A tryptophan beside a phenylalanine, close to the end of the chain, marked out the site on this target, a 4-vinyl reductase 4VR domain-containing protein from Methanosarcinales. Every structure and binding effect described here was computed, and none was measured.

Target sequence: MNSIKTIDEALFIKFDDDNADITISGVPVIVMSKETFGSLHKGVIDALGKGARPMFYTSGYNGGKKSAPVVIRQWECETTDEIISATIQQFTRYGWLLLKDIKLSDDQREITCTVIKSVEAMTHTGKSDTPICYFLEGFMCGYMEVVFNKKDMVCEEVSCQAMGDDVCRFVIKPKFWEE

Starting minibinder, 94 residues: SAAVAAFLAMTYEEQVARLEKILQEIKSAIEYFKSREPDDPEFNRDHAVHTIQFLGQEFLDLNAKLDDPELAAELQAEFDPLLAEFKEAFLDNN

Co-folded model of the target and the binder:
Amino acid sequence: MNSIKTIDEALFIKFDDDNADITISGVPVIVMSKETFGSLHKGVIDALGKGARPMFYTSGYNGGKKSAPVVIRQWECETTDEIISATIQQFTRYGWLLLKDIKLSDDQREITCTVIKSVEAMTHTGKSDTPICYFLEGFMCGYMEVVFNKKDMVCEEVSCQAMGDDVCRFVIKPKFWEE
Amino acid sequence: SAAVAAFLAMTYEEQVARLEKILQEIKSAIEYFKSREPDDPEFNRDHAVHTIQFLGQEFLDLNAKLDDPELAAELQAEFDPLLAEFKEAFLDNN
């Protein structure tokens, strides 16, 4: 099926130099180098240790929850397949990651996302002993709750390129107390 | 997972200390959650819930790996009332 919109039609950038504003399809953004993001990310992890995870996760979750309806509207998606196609193209264009696969389990309780080139993993200096894509964990959770009409989910990164794994893999499943 | 691998590399005494510390952190996190008013604009409720989620999941994952079934059952018996307490407070605040 042909997409209703190309990526360039769905994502248009405007610059307003008079107000120091940049928007992508009406959404205000800033431009930050990946190196600067990596420094901020590492700085928070170094300062908070394991406490960094819920900090990044909560922000990611809220971002993902808000972003999914915007993607659906901007790309004029009508089906889940169209939403997945739009998601792959948009995340690639924004430079956050390459989304390789999204899989809903047969019992529809689990969503698995396979990713390479996560900005969190690729800007991490040195080799990590644990997965560290905490913002994307939250983002995937909130985003995929909307895409698949799920609630009360939690996401865990179960493999991570910062650890030397081939991919970052995110598993989204019900919170342990919803069982 | 990396947390499970690290846990399995610990001595038995270190494993027990880790599980007991996580239980204390869970207790503290739930007490904090219960102390806050649900509509307080200074209270980041989602962050508190996510903190409890991650601590609880870590406890369950690690306690399942303890090679002492009797102690694992005792630690589970400490965790279950904490979870029930949180679930009651979580539902009452929705």

The binder's third helix spanned two patches. Its H47, H50 and F54 lay against a target helix bearing R53, P54, Y57 and T58, while its E58 formed a salt bridge with target K50. Binder V49, Q53, Q57 and L60, joined by F79, L83, F86 and K87 from the fourth helix, gathered around the target's aromatic pair, F176 and W177. Each round made substitutions in the current lead, initially this starting binder.

In the first round, the L60A substitution was predicted to spare affinity for the target. The leucine had rested against target F176, and alanine made no lasting contact. Elsewhere, binder V49 reached target K175 and binder L91 reached W177, while binder A2 left target T130. Leucine here therefore seemed dispensable, but with no gain the change was not kept.

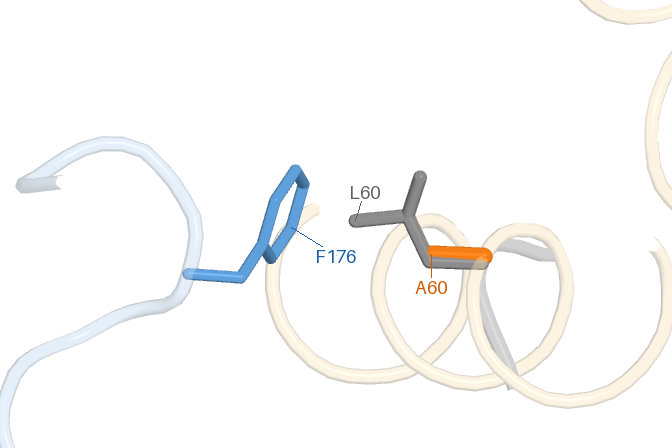
L60A beside target F176, with the old side chain in gray, the new one in orange and the target's residues in blue. Dashes in these pictures mark polar contacts in a single prediction; only those that persist from model to model count as bonds in the text.

Carrying Q57D, the binder was impaired in predicted binding relative to the current lead. Glutamine had lain against target F176, whereas the shorter aspartate only grazed F176 and V154. At target W177, binder F90 gained contact and V49 lost it. A short, charged side chain probably made a poor neighbour for this nonpolar patch.

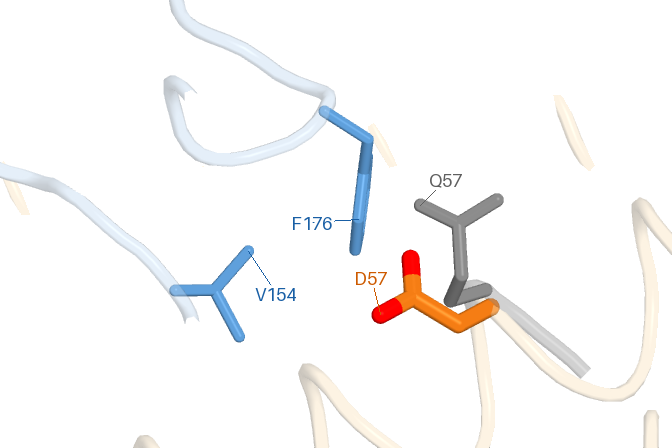
Q57D with target V154 and F176.

The F54Y/Q57G variant's affinity was estimated to be far lower than that of the current lead. The original residues had touched both patches, F54 at target R53, P54 and Y57, and Q57 at target F176. The variant could not be placed reliably on the target, and this round alone could not divide the blame between the added hydroxyl and a glycine, which tends to destabilize helices.

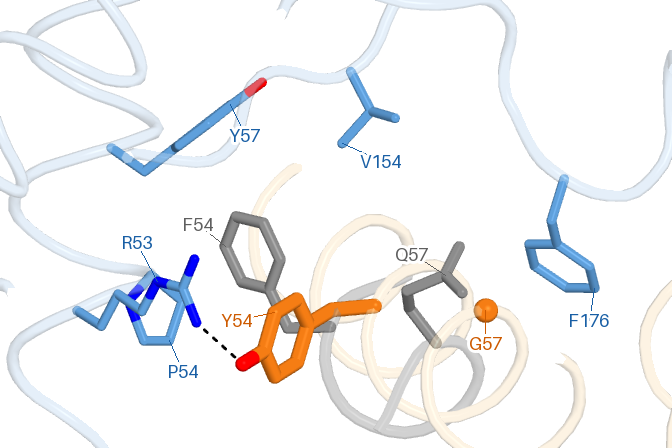
F54Y/Q57G with target R53, P54, Y57, V154 and F176.

The F79G substitution severely compromised predicted affinity. This fourth-helix phenylalanine had met the target's F176, and without it no dependable binding arrangement emerged. Glycine probably both removed a nonpolar partner for F176 and loosened the helix.

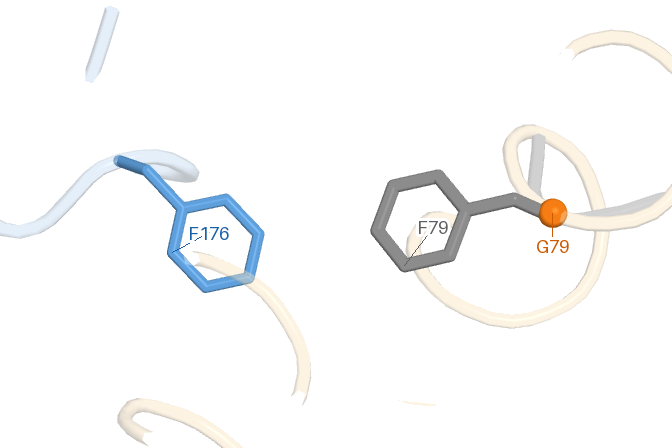
F79G, overlaid on the earlier design's pose, with target F176.

With F54Y alone, the binder was expected to bind far more weakly than the current lead. The phenylalanine's fit against target R53, P54 and Y57 gave way to an uncertain placement, so tyrosine was enough for a large loss without Q57G. It adds only a hydroxyl, which suggests that this spot lacked either the room or a hydrogen-bond partner for one.

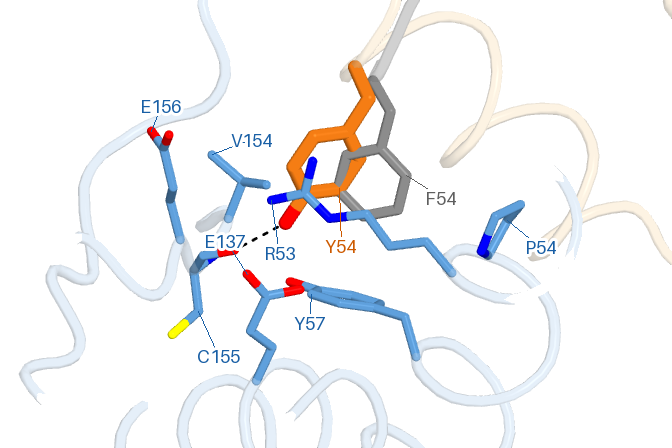
F54Y among target residues including R53, P54, Y57 and V154.

The L55F variant's computed affinity fell far below that of the current lead. Binder L55, on the third helix, had held no steady contact with the target, and the variant had no trustworthy pose, so contacts did not explain the loss. The larger ring may have disturbed the binder's own packing.

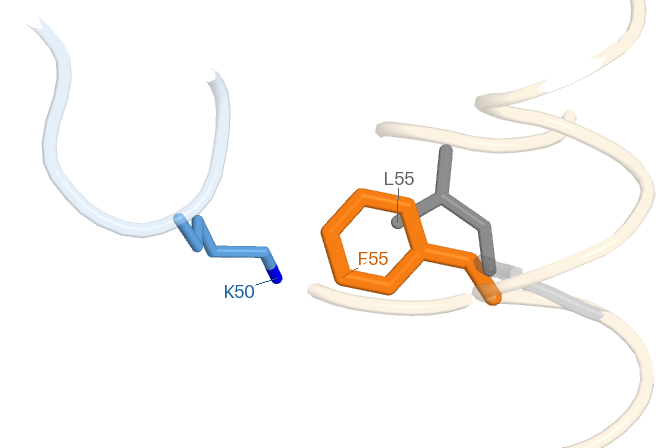
L55F, overlaid on the earlier design's pose, with target K50.

The Q53F/F90L substitutions compromised predicted affinity. Phenylalanine at binder position 53 touched the same target residues as glutamine had, V154, K175, F176 and W177, while position 90 only brushed W177 before and after. Neither substitution could be singled out, but keeping the same neighbours was evidently not enough.

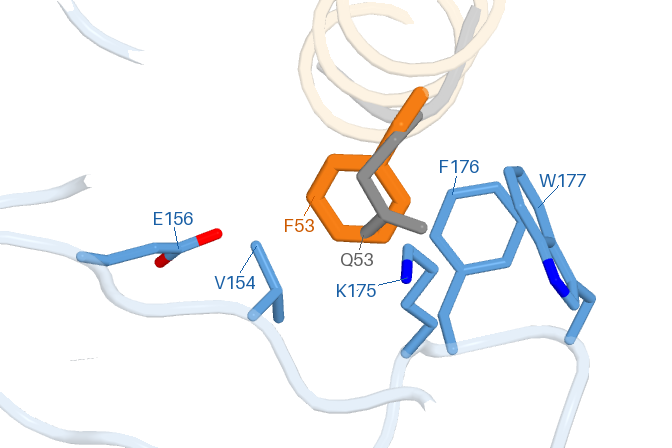
Q53F with target V154, E156, K175, F176 and W177.

Carrying Q53M, the binder was greatly impaired in modelled binding compared with the current lead. Methionine kept target V154, K175 and W177 but lost F176, which also slipped away from binder F79. Both nonpolar replacements for Q53 had thus appeared in poorer designs, suggesting that its polar amide mattered even beside the aromatic pair.

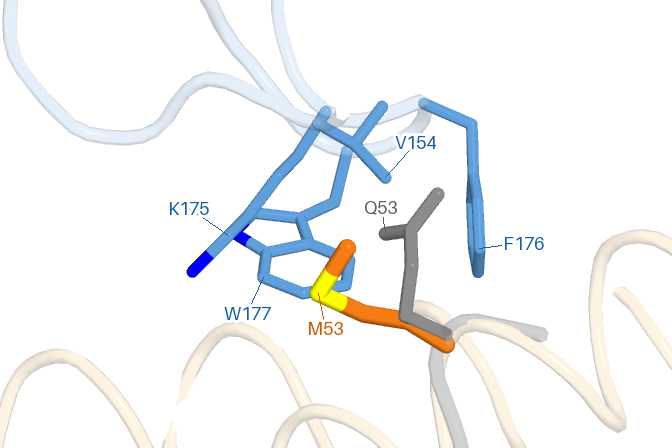
Q53M with target V154, K175, F176 and W177.

The G56I/Q57D variant's affinity was estimated to be much lower than the current lead's. Binder G56 had skimmed target F176 and Q57 had leaned on it. Now the binder sat differently, and neither position held a contact. Q57D had already been unfavorable alone, and a branched isoleucine in place of glycine may have added crowding.

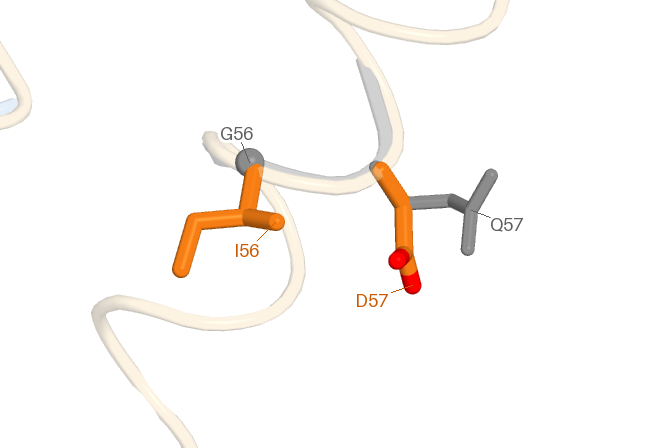
G56I/Q57D, with the old binder overlaid on the new pose and no target residue near enough to draw.

The R18N/Y32F substitutions boosted predicted affinity, and this variant became the current lead. Both positions lay on the binder's second helix and had no steady target contact before or after, so the contacts offered no explanation. An effect on the binder's own fold was possible, though neither substitution was tested alone. Both were carried forward.

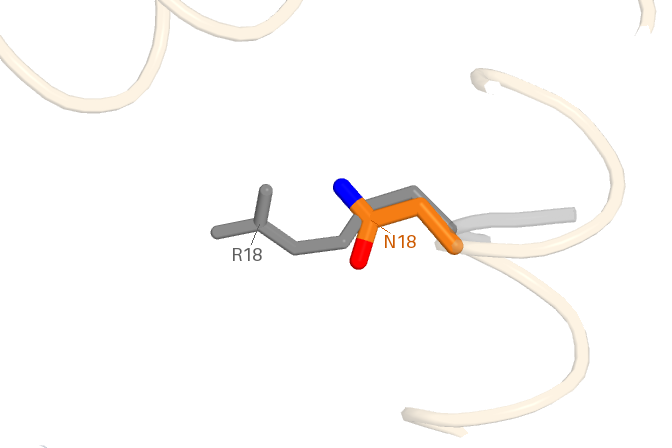
R18N, with no target residue near enough to draw.

With F54M added, the binder was predicted to bind far less well than the new lead. Methionine still touched target R53 and P54 but no longer Y57. Binder H50 shifted onto target P54, giving up Y61 and both its packing and its hydrogen bond with T58. Binder A2 gained target M163, and binder D61 came close to the like-charged target E156. Taken with F54Y, this suggested that the site suited a plain aromatic ring, which perhaps also kept H50 in position.

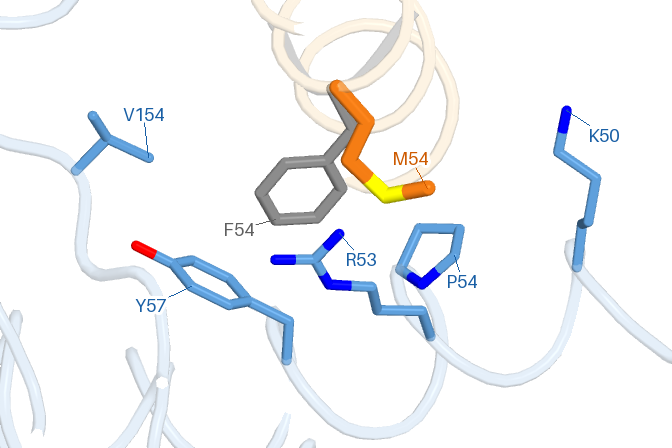
F54M with target K50, R53, P54, Y57 and V154.

The A3I/H47L variant's affinity was estimated to be close to that of the current lead, which stayed in place. Binder position 3, on the first helix, made no lasting target contact in either form. Leucine at 47 covered target P54, M55 and T58 just as histidine had, so this contact probably depended more on bulk than on histidine's polar atoms.

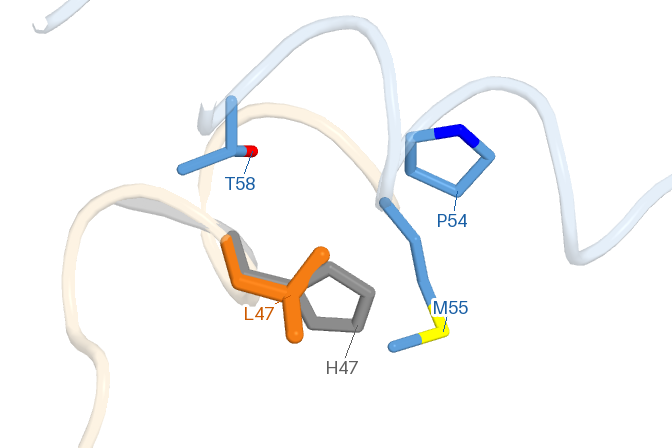
H47L with target P54, M55 and T58.

The D46T/Q57W substitutions sharply reduced predicted affinity. Binder D46 had only grazed target T58 and N62, whereas threonine settled against T58. The tryptophan reached beyond target F176 to R53, V154 and E156, and binder F90 gained target D152. However, binder V49 lost target W177, and binder Q53 exchanged its packing against K175, and the hydrogen bond it made to the F176 backbone in the lead, for a hydrogen bond to K175. The added contacts may have cost Q53 its fit, though the two substitutions were not separated.

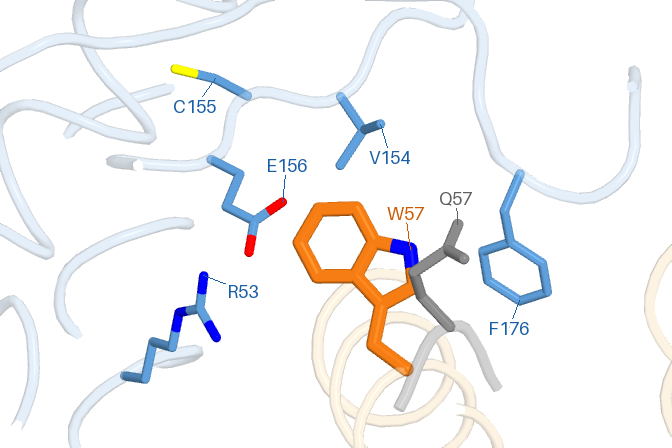
Q57W with target R53, V154, C155, E156 and F176.

Carrying A2R, the binder was weaker in computed binding than the current lead. This first-helix alanine had touched target T130, whereas arginine lay against M163 and formed a salt bridge with D165. Binder Q53 again lost its hydrogen bond to the target's F176 backbone. A new charge pair at the edge apparently did not repay that disturbance at the centre.

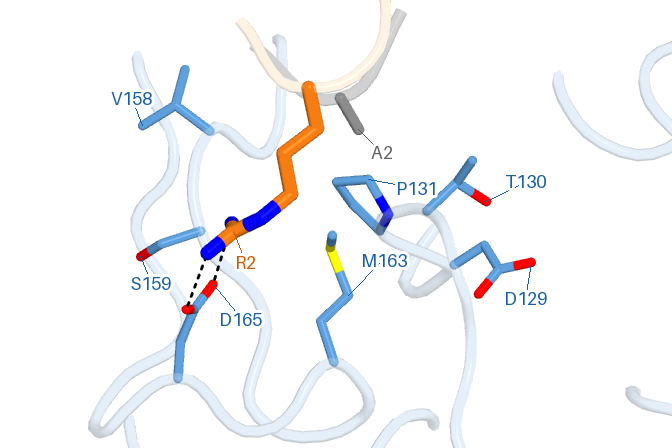
A2R among target residues including T130, M163 and D165.

The N44H variant's affinity was estimated to be higher than that of the current lead, and it took over as lead. The asparagine, on the third helix, had brushed target T58, while histidine made no steady contact. The gains appeared nearby, where binder F43 met target T58, binder T51 met P54 and binder V49 met K175. The benefit was therefore probably indirect, through a better seating of this helix.

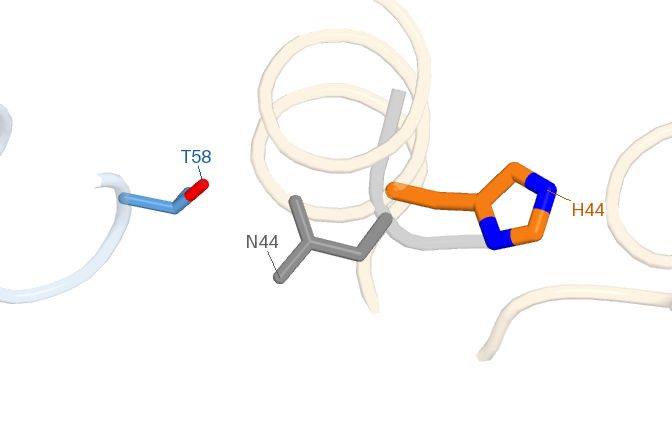
N44H with target T58.

The best design overall was R18N/Y32F/N44H, predicted to bind far better than the starting binder.

Final sequence: SAAVAAFLAMTYEEQVANLEKILQEIKSAIEFFKSREPDDPEFHRDHAVHTIQFLGQEFLDLNAKLDDPELAAELQAEFDPLLAEFKEAFLDNN

Its confidently modelled interface retained both patches. Binder E25 joined E58 in a salt bridge to target K50, and binder L91 added cover for target W177. None of the three retained substitutions made steady contact with the target itself.

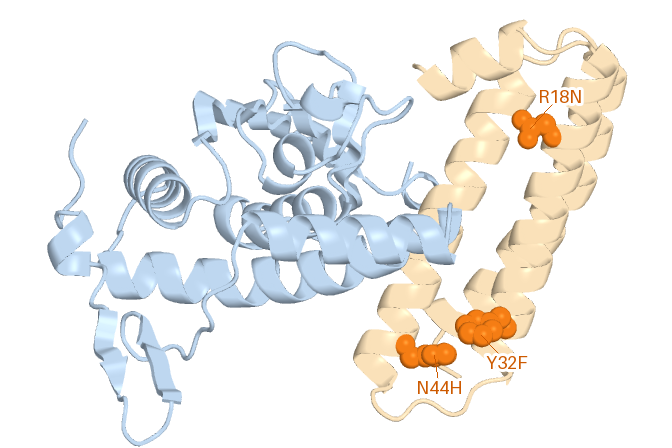
The whole final complex, with the target in pale blue, the binder in pale orange and the side chains that differ from the start as orange spheres.

Against the target's helix, the predictions favored a binder with phenylalanine at 54, where both tyrosine and methionine were costly. The best design also kept H50 hydrogen-bonded to target T58 and glutamates at 25 and 58 beside target K50, although these were never varied, while position 47 accepted histidine or leucine. Around target F176 and W177, the predictions favored glutamine at binder position 53, able both to pack and to bond to the backbone, a neutral glutamine at 57 and phenylalanine at 79, with L83, F86, K87 and L91 completing the cover. They disfavored nonpolar replacements at 53, phenylalanine at 55, aspartate at 57, glycine at 79 and arginine at 2, as well as the pairs that added bulk at 56 or 57. The predicted gains came from leaving the central side chains intact and changing positions outside the contact surface.